Designing a Minibinder Against a Bacterial Ribosome Recycling Factor

The chemical problem at this site was how to cover a surface of mixed character. A tyrosine, a tryptophan and a leucine offered nonpolar area, but they lay among threonines, a glutamine and acidic side chains, and polar groups are costly to bury without a partner. The target was a bacterial protein containing a ribosome recycling factor domain, and the binder was a helical miniprotein of 72 residues. All structures and outcomes described here were predicted by computation, and none was measured experimentally.

Target sequence: MSEKFASIVQHLQKELASIQVGRVTPAAVEGVSVEAYGTKTPLEQLASITSQGAQALIIQPWDHSITKEVERALRTCGRDFNPVVDGSTIRLPFPPLTEEKRHELAKVVAHKAEEAKVHIRQVREELMHDVKTKKADKLISEDQAFADQKEIQKQVDHFNQTITQLAETKSADIMKI

Starting binder sequence: SYLAEAEALIRELGEPGSPEFDEYVKDPKAFVLMIREIVDKLRAAGLPDLAKRFAIEKMTQNYYARKALEAQ

Here is the predicted structure of the unmutated complex.
Amino acid sequence: MSEKFASIVQHLQKELASIQVGRVTPAAVEGVSVEAYGTKTPLEQLASITSQGAQALIIQPWDHSITKEVERALRTCGRDFNPVVDGSTIRLPFPPLTEEKRHELAKVVAHKAEEAKVHIRQVREELMHDVKTKKADKLISEDQAFADQKEIQKQVDHFNQTITQLAETKSADIMKI
Amino acid sequence: SYLAEAEALIRELGEPGSPEFDEYVKDPKAFVLMIREIVDKLRAAGLPDLAKRFAIEKMTQNYYARKALEAQ
């Protein structure tokens, strides 16, 4: 019963996490697949990755001879990276988000939160129908049906509040400088 | 021979559970450079498919061992 609600919230958390905002960290590129030594290897295993301020990363391959392979992987991973190579060091700048783009992303967050609340409402209707059907079939008492309906509504209220909090937290992160 | 040199380096790298393996988990630069050396020697010995399988196996073992250590 609560697994359906928790699954909706977990899905929302995953969708919101895909919206990267604020300070750039090495996690943004650690999983980029690099072709080295005849095999595809996560970038974090092949290089030191550190922040250069809030909007750039410095990538230093342990083995300088694969610098070109690392650059190529960053350019071709489909994430619009523009690495700049200087010797054996790669600088990866991330342009800052404009105020217009920040507002656009905040609207996306609000939309995703509303979609999750619609899904919560759909599950609520399914569960309420199941309880009413069991009561009508005399599989549960009237008192048990009432208690079950109250518990369902309590969970709905809880998960809707969780969705609101997740959206507000993410929107605040997006609007920070 | 290149194969004999590769075999010596593979022994130096160690197997999972050995002290040598654990030291390479703690030193990613040394590990990566060792893998490059072994792969280069296996390729020079005419064994490029073995070099590829070896790199996949060892990079995977080292990666998950490091992640397990970091989770502690």

The starting binder met the target with two helices. Helix 3 lay against the target's Tyr37, Leu46, Trp62 and Asp63, while helix 4 ran along the target's Thr39, Thr41, Pro42, Glu44 and Gln45. Each mutant carried one substitution and was compared with the running best, which at first was the starting design.

The first mutant was Tyr63Phe, in helix 4. The binder's tyrosine rested against the target's Pro42, Glu44 and Gln45 and formed a hydrogen bond with Glu44. The Tyr63Phe form of the binder was predicted to grip the target less tightly, and it was dropped. Its position on the target was too uncertain for contacts to be read. Phenylalanine lacks only the hydroxyl, so the loss of the bond to Glu44 was the likely cause.

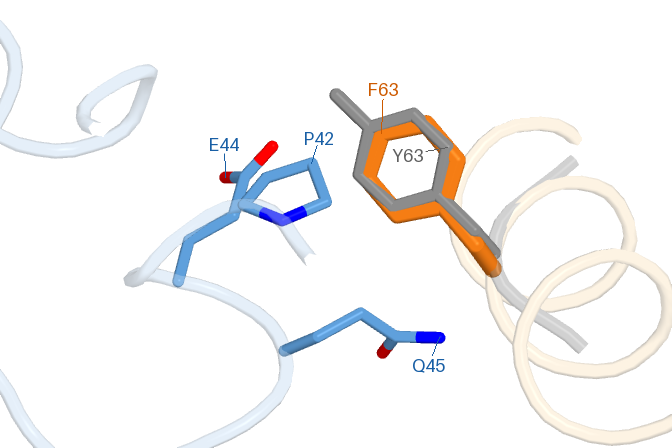
Tyr63Phe beside the target's Pro42, Glu44 and Gln45, with the old side chain in gray, the new one in orange and target residues in blue. Here and below, any dashes link polar atoms that lie close in one sampled model; the text follows the consensus of the predictions, so the two can differ.

Met59Phe altered a helix 4 residue that lay against the target's Thr41 and Gln45, with a backbone hydrogen bond to Gln45. The prediction for Met59Phe was that binding went up, and it became the running best. Phenylalanine kept those contacts and also reached the target's Tyr37 and Leu46. A broad, rigid ring probably covered this nonpolar patch better than a slender, flexible methionine. The gain came even though the binder's Tyr63 lost both its packing and its hydrogen bond with Glu44.

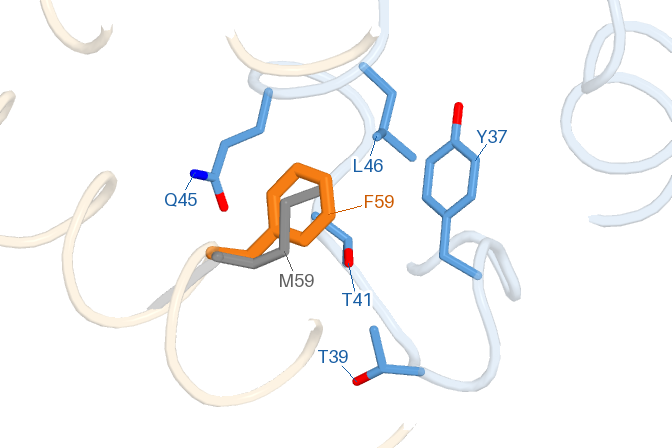
Met59Phe with the target's Tyr37, Thr39, Thr41, Gln45 and Leu46.

Asn62His came next, also in helix 4. The binder's asparagine had hydrogen bonded to the target's Gln45 in the starting design, but now only grazed it. In predicted binding, the Asn62His variant was severely impaired, and it was set aside. No reliable arrangement of the complex emerged. The imidazole ring may have been harder to accommodate beside Gln45 than an amide, although so faint an original contact could not account for the size of the loss.

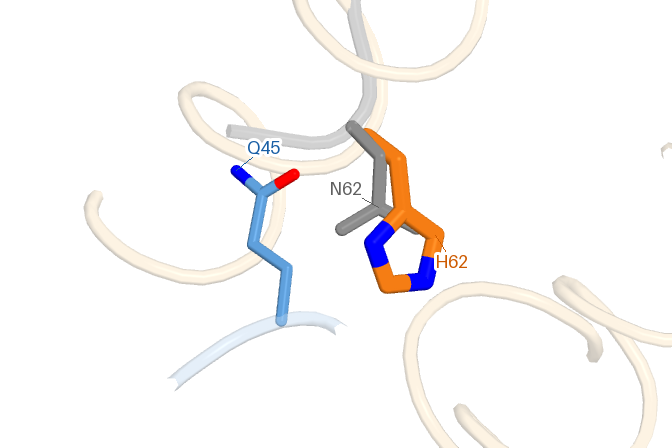
Asn62His next to the target's Gln45.

Ile56Lys replaced a helix 4 isoleucine that leaned on the target's Thr39. As far as binding the target went, Ile56Lys was computed to be beneficial, and it joined Phe59 in the running best. The lysine touched the same threonine and gained no new partner, so the contacts left the improvement unexplained. One possibility was that its methylene groups supplied the packing while its charged tip suited a partly exposed position.

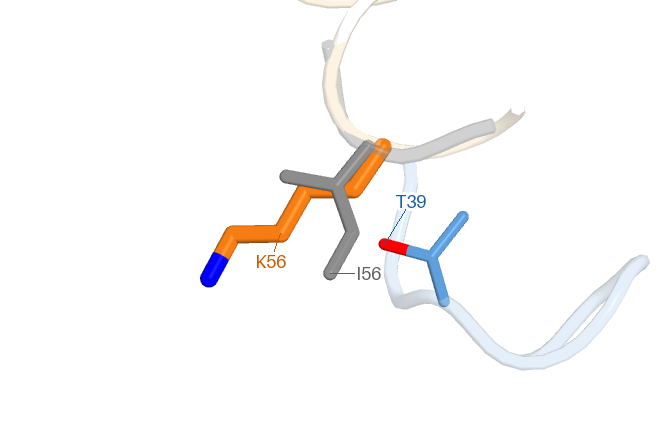
Ile56Lys against the target's Thr39.

Ala51Glu concerned a helix 4 alanine that just brushed the target's Tyr37. In the Ala51Glu variant, modelled recognition of the target was far poorer than in the running best, so alanine stayed. The glutamate held no consistent contact with the target. A larger, charged side chain might have disturbed the binder's own packing or its approach to Tyr37, but the contacts did not establish either.

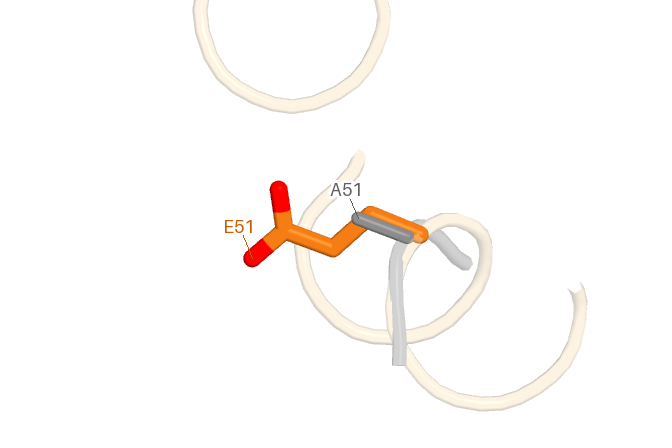
Ala51Glu on the binder, with no target residue close enough to be drawn.

Leu33Lys moved to helix 3, where the binder's leucine sat against the target's Asp63. Carrying Leu33Lys, the binder was expected to attach much less firmly, and the substitution was rejected. The mutant could not be placed on the target with any certainty. A lysine near an aspartate can look like an easy salt bridge, but this position probably needed leucine's compact nonpolar bulk more than it needed an opposite charge.

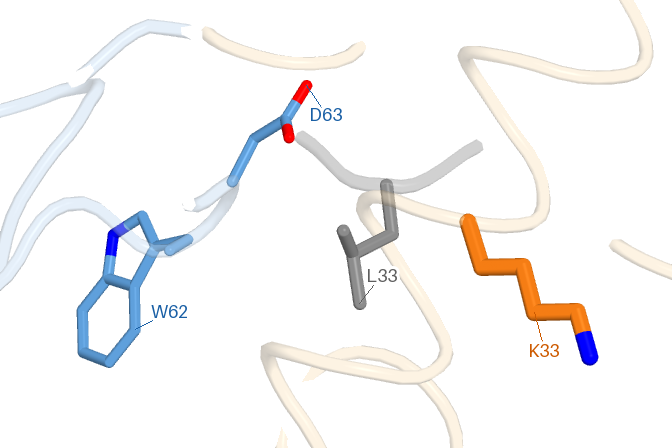
Leu33Lys near the target's Trp62 and Asp63.

Leu33Gly removed the side chain of the same leucine, the one lying against the target's Asp63. The Leu33Gly form was predicted to hold the target far less tightly, and it too was discarded. Again there was no dependable binding geometry. Glycine offers no side chain for packing and tends to destabilize a helix, and either effect could have contributed.

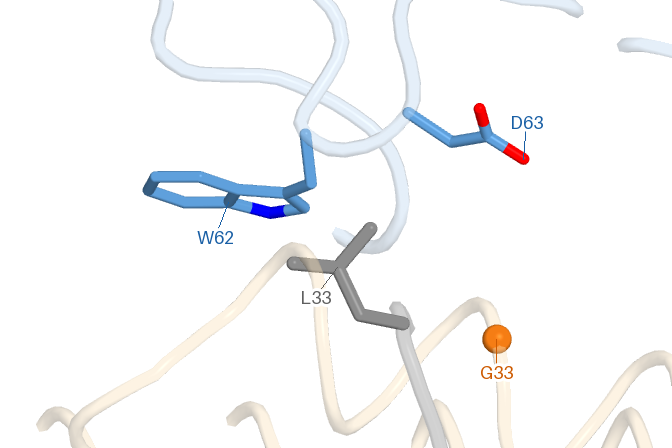
Leu33Gly near the target's Trp62 and Asp63.

Asn62Gln added a methylene to the binder's asparagine, which was in light contact with the target's Gln45. The computed call for Asn62Gln was that binding stayed about flat, so the running best was unchanged. The glutamine formed a hydrogen bond with Gln45, but the binder's Lys56 lost its packing on Thr39, and Phe59 lost its packing on Gln45. The gain and the losses may have cancelled. A new hydrogen bond has to be judged together with whatever shifts around it.

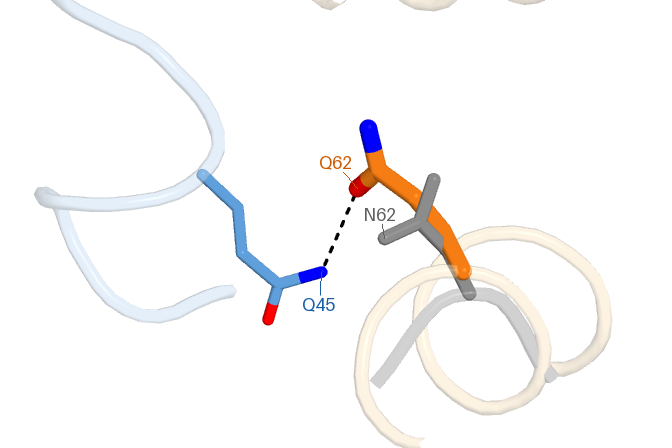
Asn62Gln next to the target's Gln45.

Pro28Tyr changed a helix 3 proline that rested on the target's Trp62. For predicted binding, the Pro28Tyr variant was greatly impaired, and proline was retained. The tyrosine still lay against Trp62, and the binder's Arg36 even gained a hydrogen bond to the target's Ser65, so the contacts did not explain the decline. Proline's small, rigid ring may have fitted the tryptophan better or helped to shape this part of the binder.

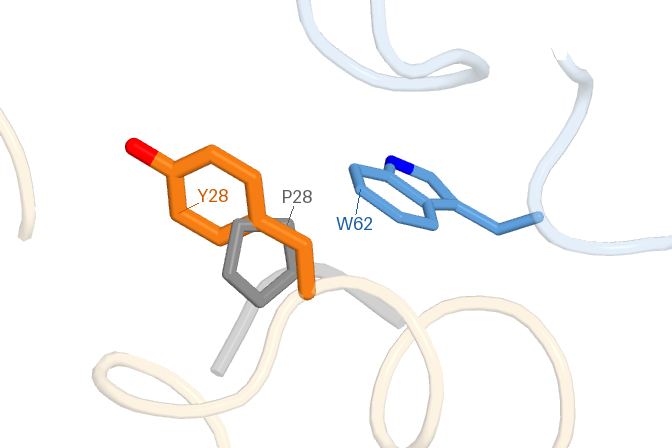
Pro28Tyr against the target's Trp62.

Lys52Ser shortened a helix 4 side chain that touched the target's Gly38, a loop residue. For binding the target, Lys52Ser was predicted to be beneficial, and it was carried forward with Phe59 and Lys56. Serine kept the contact with Gly38 and added no other, so the reason was uncertain. Glycine leaves its backbone open to close approach, and a small side chain plausibly settled there more easily than a long, mobile lysine.

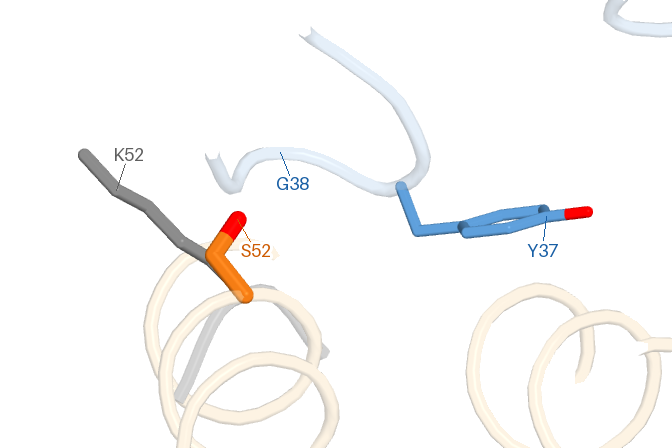
Lys52Ser beside the target's Tyr37 and Gly38.

Leu33Phe put an aromatic ring in place of the binder's leucine next to the target's Asp63. In the Leu33Phe variant, computed recognition was poorer than in the running best, and leucine remained. The ring touched the target's Trp62 as well as Asp63, but the binder's Val39 came away from the target's Tyr37. The extra bulk may have nudged helix 3 out of position. Still, the penalty was milder than with lysine or glycine, consistent with a preference for a sizeable nonpolar group.

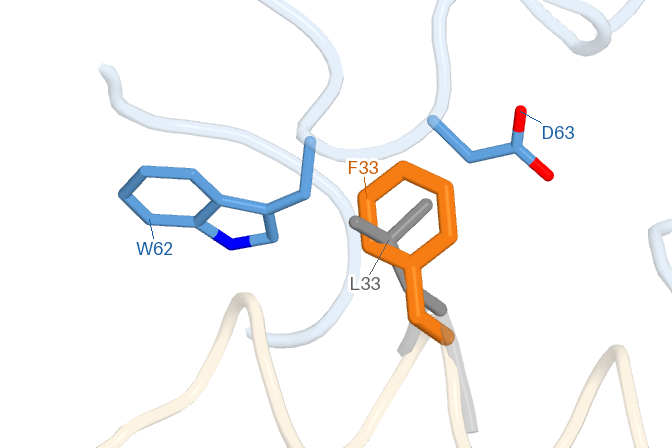
Leu33Phe with the target's Trp62 and Asp63.

Phe59Val exchanged the binder's ring that spanned the target's Tyr37, Thr41, Gln45 and Leu46. Carrying Phe59Val, the binder was expected to attach far less firmly, so the substitution was not kept. The modelling left its placement unresolved. Valine was probably too short to bridge these residues, and branching at the beta carbon also makes it a weak helix former.

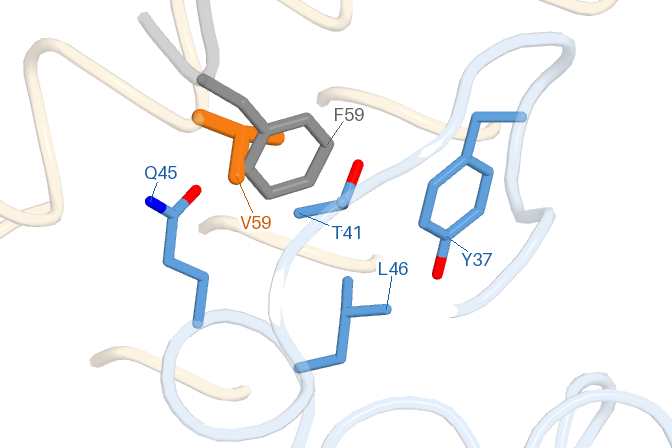
Phe59Val with the target's Tyr37, Thr41, Gln45 and Leu46.

Tyr63Phe was then tried on the current running best, in which the binder's tyrosine only skimmed the target's Gln45. This time the Tyr63Phe form was predicted to grip about as tightly as its parent, and it was not adopted. Phenylalanine made the same marginal contact. The hydrogen bond to the target's Glu44 had disappeared when Phe59 arrived, so the hydroxyl presumably had little left to contribute. The cost of a substitution can depend on the rest of the design.

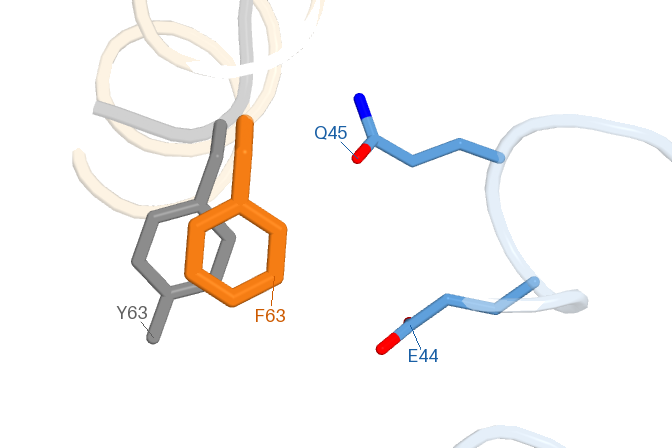
Tyr63Phe near the target's Glu44 and Gln45.

Leu33Ala trimmed the binder's leucine beside the target's Asp63 to a methyl group. The prediction for Leu33Ala was that binding went sharply down, and the running best stood. Alanine made no lasting contact with the target, and the binder's Val32 lost the target's Leu46, although the binder's Tyr63 gained packing on Gln45. Because alanine favors helices, this result suggested that missing bulk, and not only backbone flexibility, had hurt the glycine mutant.

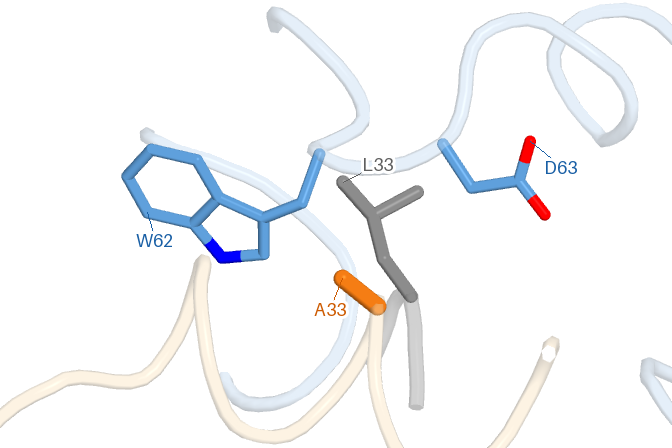
Leu33Ala near the target's Trp62 and Asp63.

Arg36Phe replaced a helix 3 arginine that lay along the target's Tyr37 and Asp63 and formed a salt bridge with Asp63. In modelled binding, the Arg36Phe variant was badly impaired, and arginine was kept. No trustworthy docked structure was obtained. Phenylalanine could in principle pack against a tyrosine, but it cannot pair with a carboxylate, and Asp63 was probably left facing a nonpolar ring without its charged partner.

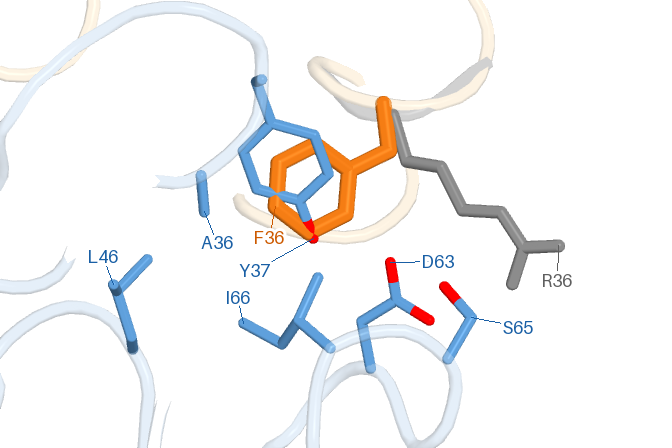
Arg36Phe laid onto the earlier design's pose, with the target's Ala36, Tyr37, Leu46, Asp63, Ser65 and Ile66.

Phe59Leu put an aliphatic side chain where the binder's ring contacted the target's Tyr37, Thr41, Gln45 and Leu46. As far as binding went, Phe59Leu was predicted to be detrimental, and phenylalanine stayed. Leucine retained only Leu46, the backbone hydrogen bond to Gln45 was gone, and the binder's Val32 no longer reached Leu46. Hydrogen bonds appeared elsewhere, from the binder's Arg36 to the target's Ser65 and from the binder's Ser52 and Lys56 to the backbones of the target's Gly38 and Lys40, respectively. These apparently did not make up for the ring's broad coverage.

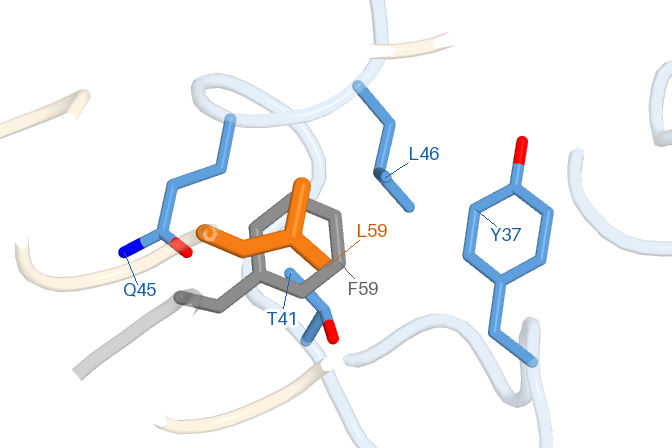
Phe59Leu with the target's Tyr37, Thr41, Gln45 and Leu46.

The best design overall was Lys52Ser + Ile56Lys + Met59Phe. It was predicted to bind far better than the starting design, and its interface was modelled with confidence. All three substitutions lay in helix 4, while helix 3 kept its original contacts.

Final binder sequence: SYLAEAEALIRELGEPGSPEFDEYVKDPKAFVLMIREIVDKLRAAGLPDLASRFAKEKFTQNYYARKALEAQ

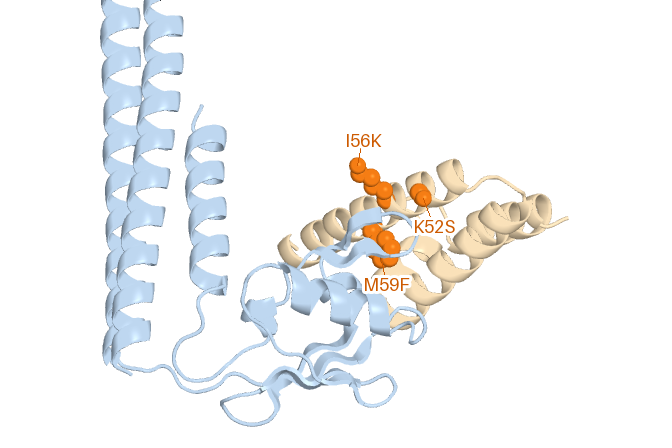
The whole final complex, with the target in pale blue, the binder in pale orange and the side chains that differ from the start as orange spheres.

For this target, the predictions favored an aromatic ring at binder position 59, broad enough to span the target's Tyr37, Thr41, Gln45 and Leu46. Along the same helix, they favored a small serine at 52 against the target's Gly38 and a lysine at 56 against Thr39. On helix 3, they favored proline at 28 against the target's Trp62, a medium-sized nonpolar leucine at 33, and arginine at 36 to pair with the target's Asp63. The binder's Lys29, Val32 and Val39 completed the interface but were never varied. Positions 62 and 63 ended up at the margin, accepting glutamine and phenylalanine, respectively, without predicted benefit.

The predictions argued against smaller aliphatic residues at binder position 59 and against tiny, charged or aromatic residues at 33. They also disfavored trading the arginine at 36 for a nonpolar ring, and placing tyrosine at 28, glutamate at 51 or histidine at 62. Extra hydrogen bonds did not improve predicted binding when they came at the expense of existing packing.